Design review of a minibinder against pseudaminic acid biosynthesis N-acetyl transferase

A phenylalanine on a helix, near a strand rich in leucine, valine and isoleucine, was the most distinctive residue of this site. The target was the pseudaminic acid biosynthesis N-acetyl transferase from Pseudomonadota.

Target sequence: MVKDDLESMLSWRNHPEVKRFMLTQHEITPEEHRAWFEESSKDQSKALLVIEEHGIPIGTVHFTGVKENGTAEWSFHSAPHSPKGTGYKICTSALQFAFRNLSVNKVSSRVLAFNTASLKLHHRLGFKDEGILREHQLFGNAHIDIYCLGILMGEWLEQQAAQQE

Starting minibinder, 89 residues: QNNPYVKLPGGITVMKFNPKRSVLSEDVAREFAKNAKSPEEAFQRFRRRAFAVIAILLASGDEELAEELFESFEEHEDDYREQFRRVMQ

Predicted starting complex, target first:
């Protein structure tokens, strides 16, 4: 790992909330921390993925509602200052994992209407429009529509097979 | 199918992260150890990756998960070091 990549990944050290955590890390009793840790680790309906490129974390993907042969909803985030195209790498890798390793039938997404970049990315990935939740999210002083999208395992696999041709 | 670590083309790796375990899965621990010359080097590689995930979570606004991950890592640091010693002996 080159120094610049390491410093980019560790820039959070100056974040006020992270420094607070470091200063107070010994205030919770071991028993309280152990119980909290065990309870959180039993939640099988969630999956957190870290996507790396050549050993460097480039983003995360969070799935909720994970169940074999079911529908999982996703959200994803690129590392700060990522090159153009990083979102596509993150998402294609996460879909591969969801359909092959989490064994879900469908991945769904909810996208705020003003997030045109995310909508374009979802359509590029082969997601299909499934509806609009009108004025569903309060954002500041405005109610924002949410676009609902989904992609099925069969649709994803067919797209991957076609791309190999 | 319980493989938490999947390699894909183009140097891409996908890891299903479990922030709550005091002990890494054997497969994940061996993967970090495979590219290291000592248990401490393996631990330091694992630590750097964990802190990178924390940084990404903070940048995306997932502060509760980031705090949970940081605290879990700090509590179990010695357990992780011992696991790397075991898999590398």

The starting design could not be placed reliably on the target. Each mutant was made from the best design so far, the incumbent, and compared with it. All structures and effects on binding came from computation, and none was measured in an experiment.

1. In the presence of G11T, predicted binding to the target appeared diminished. The replacement put a branched side chain into a binder loop, possibly restricting a backbone shape open to glycine. Neither design had a dependable pose against which to check that inference, and the start remained the incumbent.

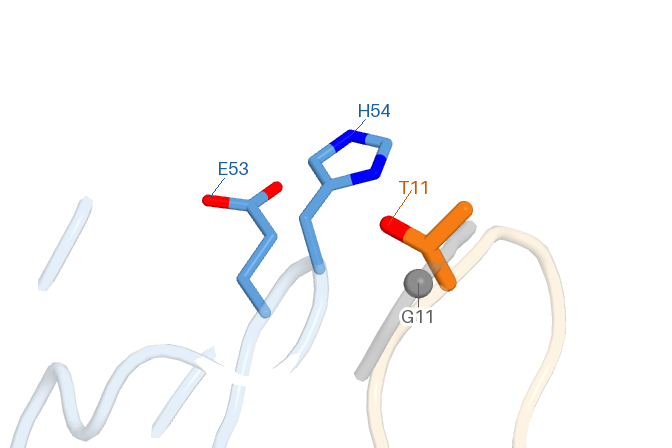
G11T near target Glu53 and His54, with the old side chain gray, the new one orange and target residues blue. Here and below, any dashes link polar atoms that lie close in one sampled model; the text goes by what most predictions agree on, which may be fewer bonds.

2. In the K20V and E68Y mutant, modelled recognition of the target was about the same. A loop lysine and a glutamate in the binder's third helix gave way to uncharged residues, but the binder still found no settled position. Neither replacement was kept.

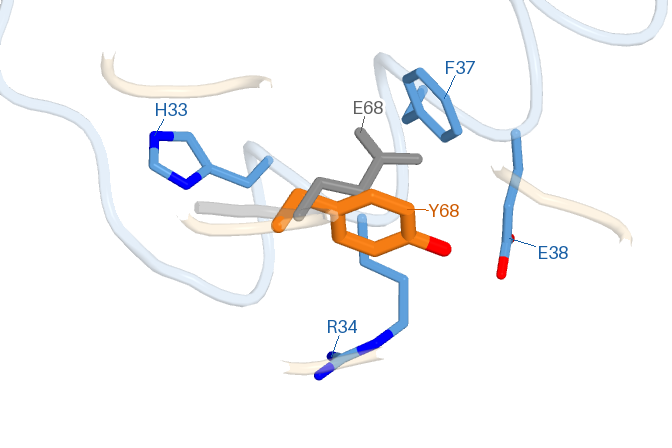
E68Y with target His33, Arg34, Phe37 and Glu38, the old binder laid onto the new pose.

3. Binding was computed for F17T with R49M, which together hurt it. The binder lost an aromatic ring from its second strand and a positive charge from its second helix. With no reliable pose before or after, the loss could not be traced to a contact or to either replacement alone.

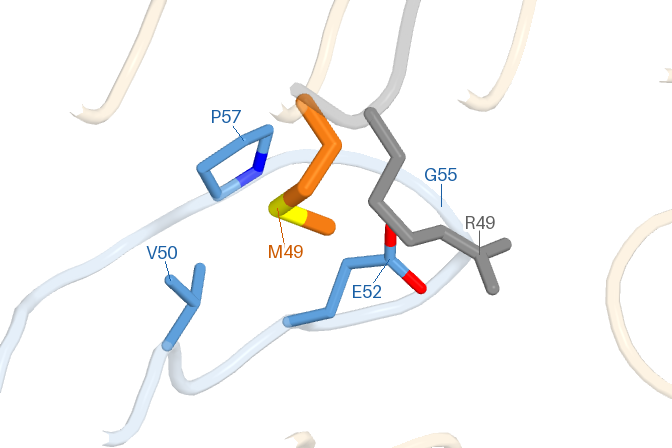
R49M with target Val50, Glu52, Gly55 and Pro57.

4. With K16E installed, the design was predicted to be a roughly equivalent binder. Reversing this charge on the binder's second strand left its placement as uncertain as before, and the lysine stayed.

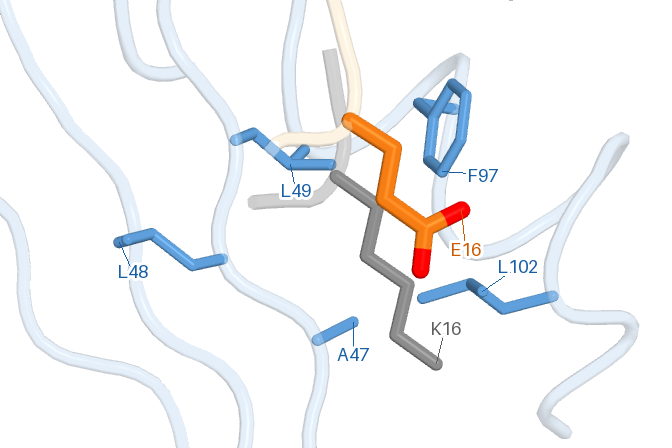
K16E with target Ala47, Leu48, Leu49, Phe97 and Leu102.

5. In the presence of K20F, predicted binding appeared enhanced. The binder now took a definite pose, in which loop residue Phe20 rested against target Ser40 and Ser41 and made a backbone hydrogen bond to Ser41. Valine here, alongside E68Y, had brought no gain, so the broad ring probably mattered more than removal of the charge. This mutant became the incumbent.

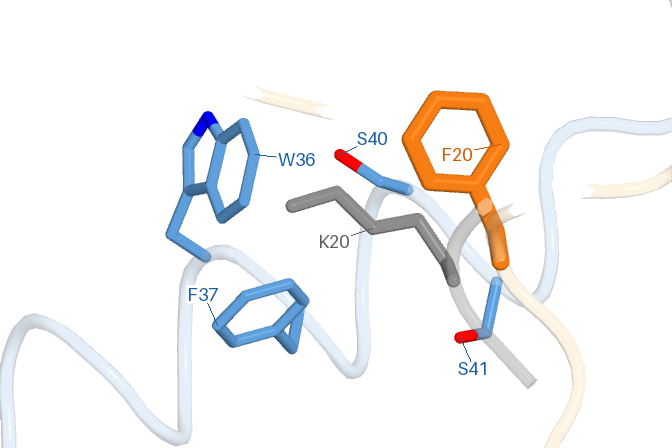
K20F with target Trp36, Phe37, Ser40 and Ser41.

6. In the V14F mutant, computed recognition was far poorer. Val14, on the binder's second strand, had nestled among target Leu49, Ile51, Ser93 and Phe97, whereas phenylalanine left no trustworthy pose. This largely hydrophobic recess apparently had room for a compact branched side chain but not for a ring.

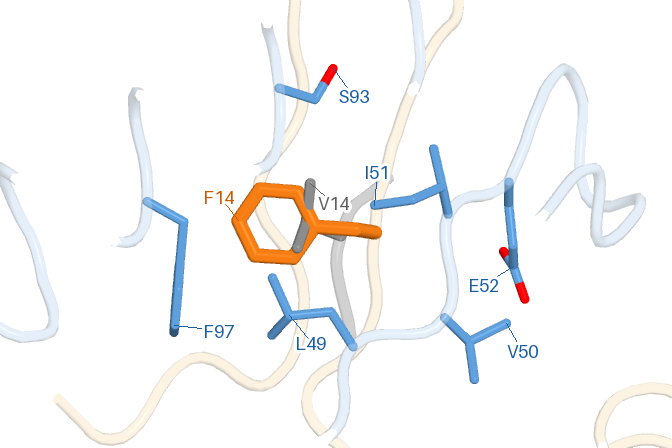
V14F with target Leu49, Val50, Ile51, Glu52, Ser93 and Phe97.

7. Binding was modelled for F51T, which weakened it. Phe51 in the binder's second helix had lain against target Arg13, while threonine kept no lasting contact. An aromatic ring can cover an arginine's flat guanidinium group or aliphatic stem, and threonine was probably too short to do so.

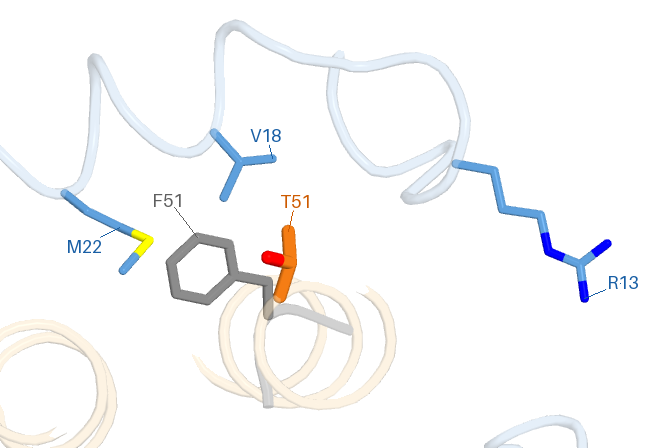
F51T with target Arg13, Val18 and Met22.

8. With T13Y and V53N installed, the design was expected to be a much inferior binder. Binder Thr13 had shared a backbone hydrogen bond with target Glu52, and Val53, in the binder's second helix, had touched target Val50 and Thr60. The mutant could no longer be placed reliably. Bulk on the strand or a polar amide against a partly hydrophobic surface could each have been responsible.

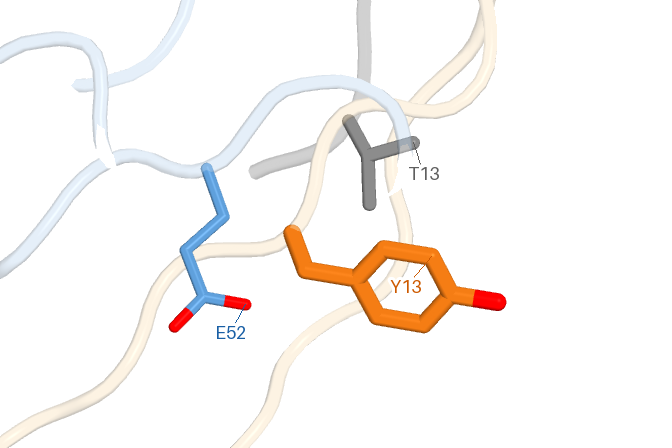
T13Y with target Glu52.

9. In the presence of T13N, predicted binding appeared greatly diminished. This strand replacement alone was enough to unsettle the pose. The hydrogen bond to target Glu52 had used only backbone atoms, so the contacts did not directly explain the loss. Asparagine's low preference for strand geometry was one possible cause.

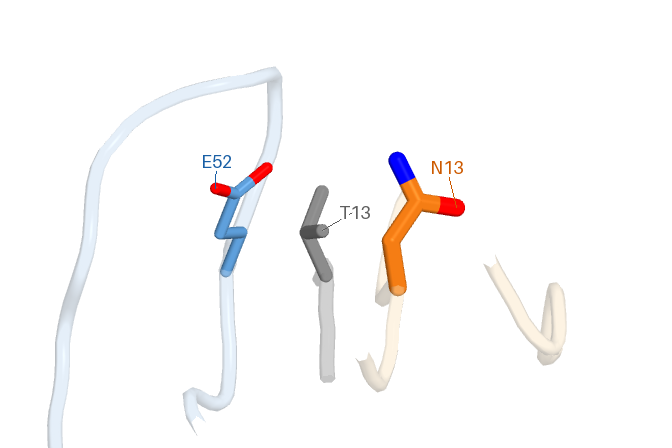
T13N with target Glu52.

10. In the P4M and L8Y mutant, modelled recognition was poorer. On the binder's first strand, Pro4 had only grazed target Phe97, and Leu8 had leaned on target Ser93. The new methionine packed against target Phe97 and Asn101, while the tyrosine met target Gln96 and hydrogen-bonded to the Phe97 backbone. The pose shifted, however, parting binder Leu58 from target Val18 and binder Glu67 from target Phe21. The local gains seemed to come at the expense of the wider fit.

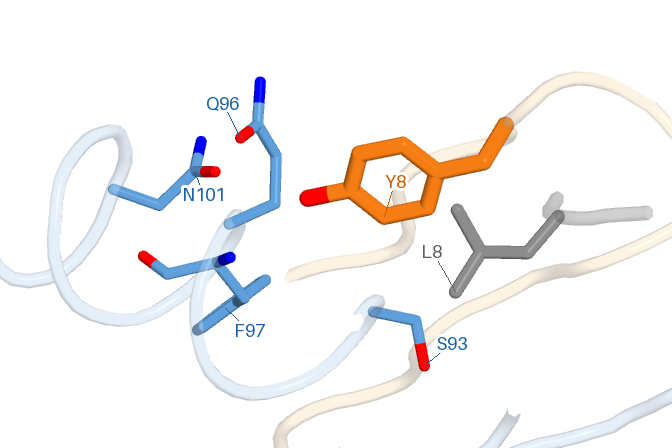
L8Y with target Ser93, Gln96, Phe97 and Asn101.

11. Binding was computed for G11K, which hurt it. Binder Gly11 had formed a main-chain hydrogen bond with the backbone of target His54, and with lysine the pose became uncertain. Since threonine had also done worse, the loop probably depended on the conformational freedom of glycine.

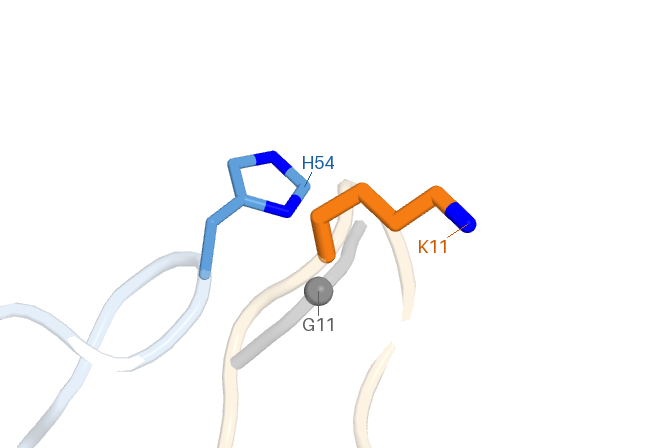
G11K with target His54, the mutant laid onto the earlier design's pose.

12. With K16I and E68M installed, the design was predicted to be an inferior binder. Binder Lys16 had lain across target Ala47, Leu49 and Phe97, and binder Glu68 against target Trp36. Although both new side chains were hydrophobic, like those partners, no dependable pose remained. Matching polarity was evidently not enough, though the two effects could not be separated.

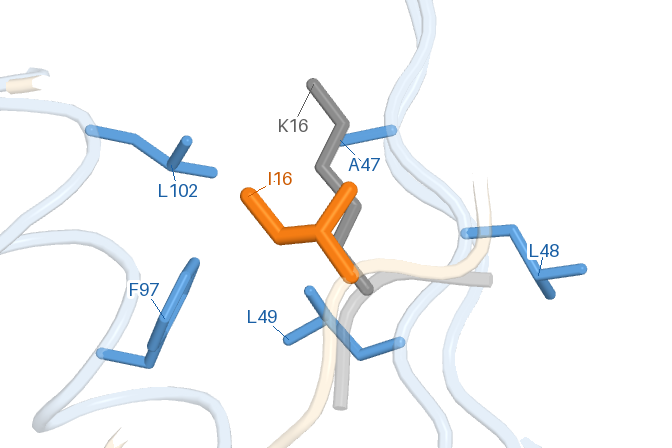
K16I with target Ala47, Leu48, Leu49, Phe97 and Leu102.

13. In the presence of P4G and K16A, computed binding appeared enhanced. Binder Gly4 gave up proline's faint touch on target Phe97, while binder Ala16 kept target Leu49 and Phe97 but no longer reached Ala47. Elsewhere, binder Asn2 gained hydrogen bonds to the backbone of target Gln44 and Lys46 and packed against the latter, and binder Val14 lost target Ser93. A freer amino terminus or less crowding at position 16 could have helped. Both replacements passed into the new incumbent.

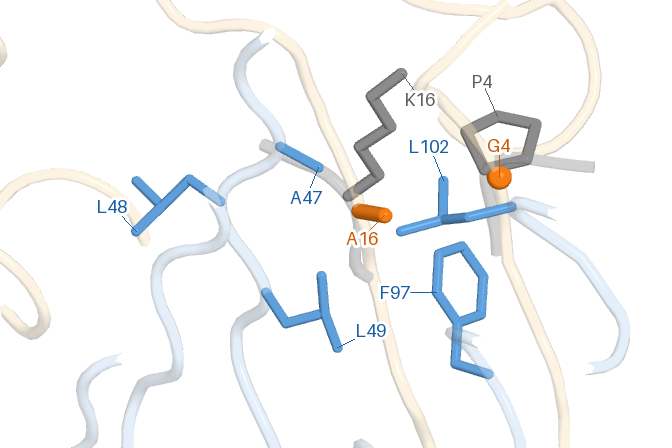
K16A and P4G with target Ala47, Leu48, Leu49, Phe97 and Leu102.

14. In the G11L and T13M mutant, predicted recognition was far poorer. The original residues had paired their backbones with target His54 and Glu52, respectively, and the mutant had no settled pose. Each position had already proved sensitive on its own, so either replacement could have disturbed that pairing.

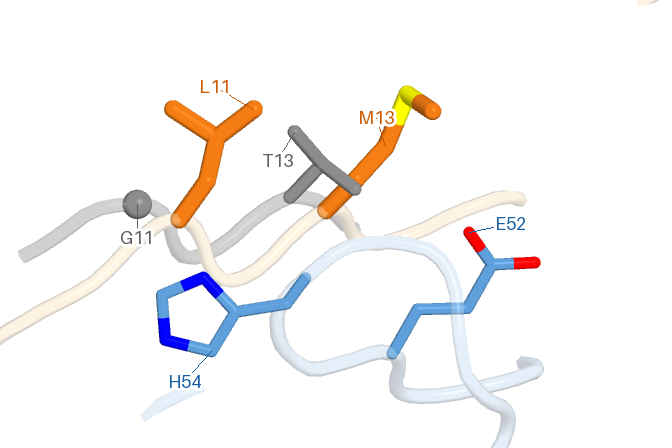
T13M and G11L with target Glu52 and His54.

15. Binding was modelled for A16G, which helped it. Binder Ala16 had packed against target Leu49 and Phe97, whereas glycine only brushed those residues and Leu48. Binder Asn2 also stopped packing against target Lys46. These lighter contacts did not explain the gain, although removing the methyl group may have eased the fit between the strands. The mutant became the incumbent.

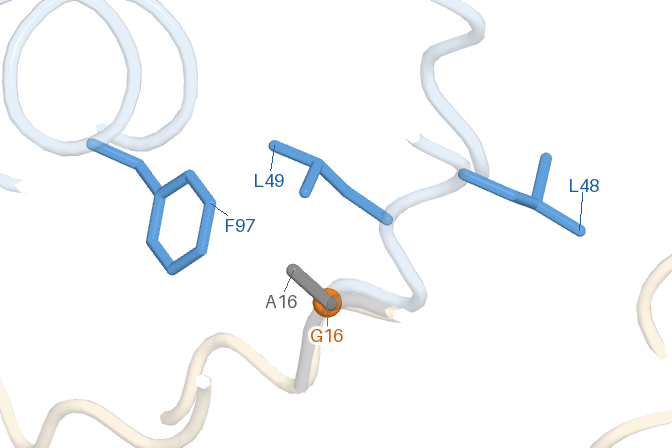
A16G with target Leu48, Leu49 and Phe97.

16. With G16F installed, the design was expected to be a much inferior binder. The ring packed against target Ala47, Leu49 and Phe97, where glycine had made little contact. Binder Thr13 gained a hydrogen bond to target Glu52, and binder Arg49 reached target Pro57. However, binder Phe17 slid from target Leu48 to Val50, and binder Phe20 left target Ser40. Even relief of a like-charge approach between binder Arg47 and target Arg13 did not compensate. The ring probably acted as a wedge that displaced its neighbours.

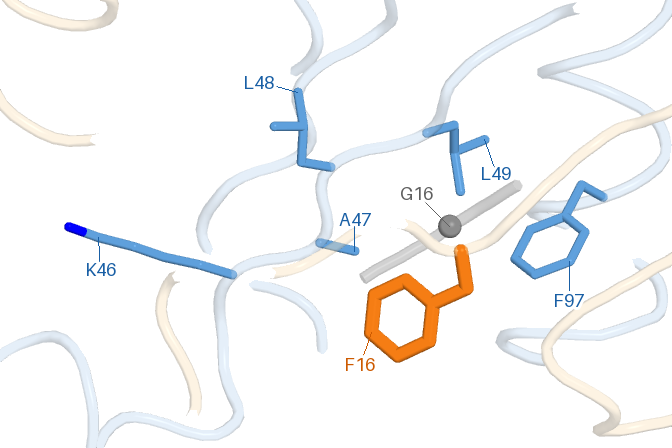
G16F with target Lys46, Ala47, Leu48, Leu49 and Phe97.

17. In the presence of A52L, predicted binding appeared sharply diminished. Ala52 in the binder's second helix had sat against target Pro57, and with leucine the complex was no longer well defined. The helix likely passed too close to the target here to accept the longer side chain.

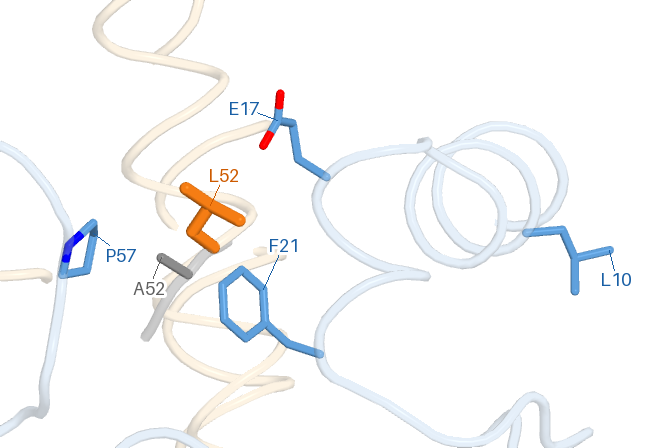
A52L with target Leu10, Glu17, Phe21 and Pro57.

18. In the T13S and V53A mutant, computed recognition was far better. Binder Ser13 preserved the backbone hydrogen bond with target Glu52, while binder Ala53 only skimmed target Leu48, Val50 and Thr60, against which valine had packed. The pose shifted, bringing binder Asn3 onto target Phe97 and separating the like charges of binder Arg47 and target Arg13. Binder Phe20 and Phe51 lost contact with target Ser40 and Trp12, respectively. Smaller side chains may have allowed better seating, but neither replacement could be credited alone. Both were kept.

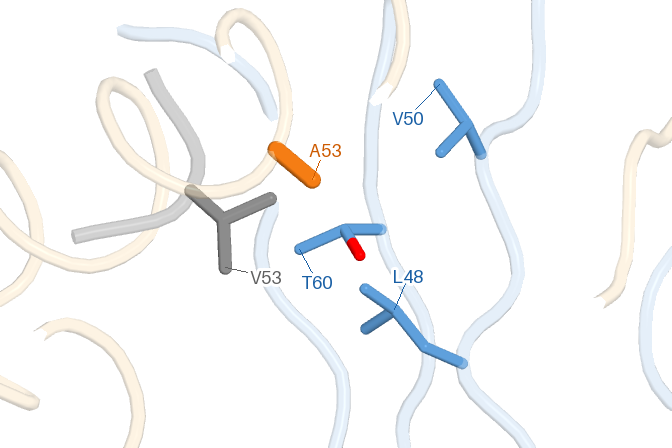
V53A with target Leu48, Val50 and Thr60.

That mutant was the best design overall. It differed from the start by P4G, T13S, K16G, K20F and V53A, and was predicted to bind far better, through a confidently modelled interface.

Final sequence: QNNGYVKLPGGISVMGFNPFRSVLSEDVAREFAKNAKSPEEAFQRFRRRAFAAIAILLASGDEELAEELFESFEEHEDDYREQFRRVMQ

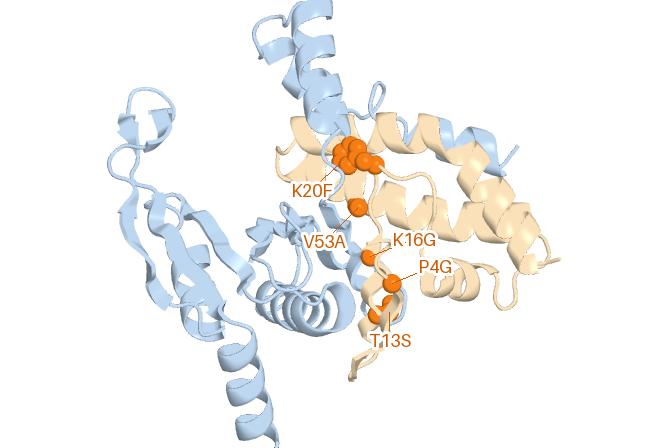
The whole final complex, with the target pale blue, the binder pale orange and side chains that differ from the start as orange spheres.

The predictions favored a binder strand paired with the target's own. Binder Gly11, Ser13, Met15 and Phe17 made backbone hydrogen bonds with target His54, Glu52, Val50 and Leu48, respectively. Along this stretch the preferred residues were glycine at 11, a small hydroxyl side chain at 13, a compact valine at 14 against target Leu49, Ile51 and Phe97, and glycine at 16. Binder Asn3 and Val6 also met target Phe97. In the following loop, phenylalanine was favored at binder position 20, where it finally lay against target Lys46.

The binder's second helix carried much of the remaining interface. Its Arg47 and Arg49 formed salt bridges with target Glu7 and Glu52, and its Ile56, Leu57 and Ser60 gathered around target His77, although none of these was tested alone. The predictions favored alanine at binder position 52 and, in combination with Ser13, at 53. Phenylalanine outperformed threonine at 51 in an earlier pose, but was not among the final contacts.

The changes to avoid, on these predictions, were a side chain at binder position 11, asparagine at 13, and bulk at 14, 16 or 52. Large residues at 13 were also suspect, though tried only in pairs. Added local contact sometimes accompanied a poorer overall fit, and once a pose was established, every predicted gain came from making side chains smaller.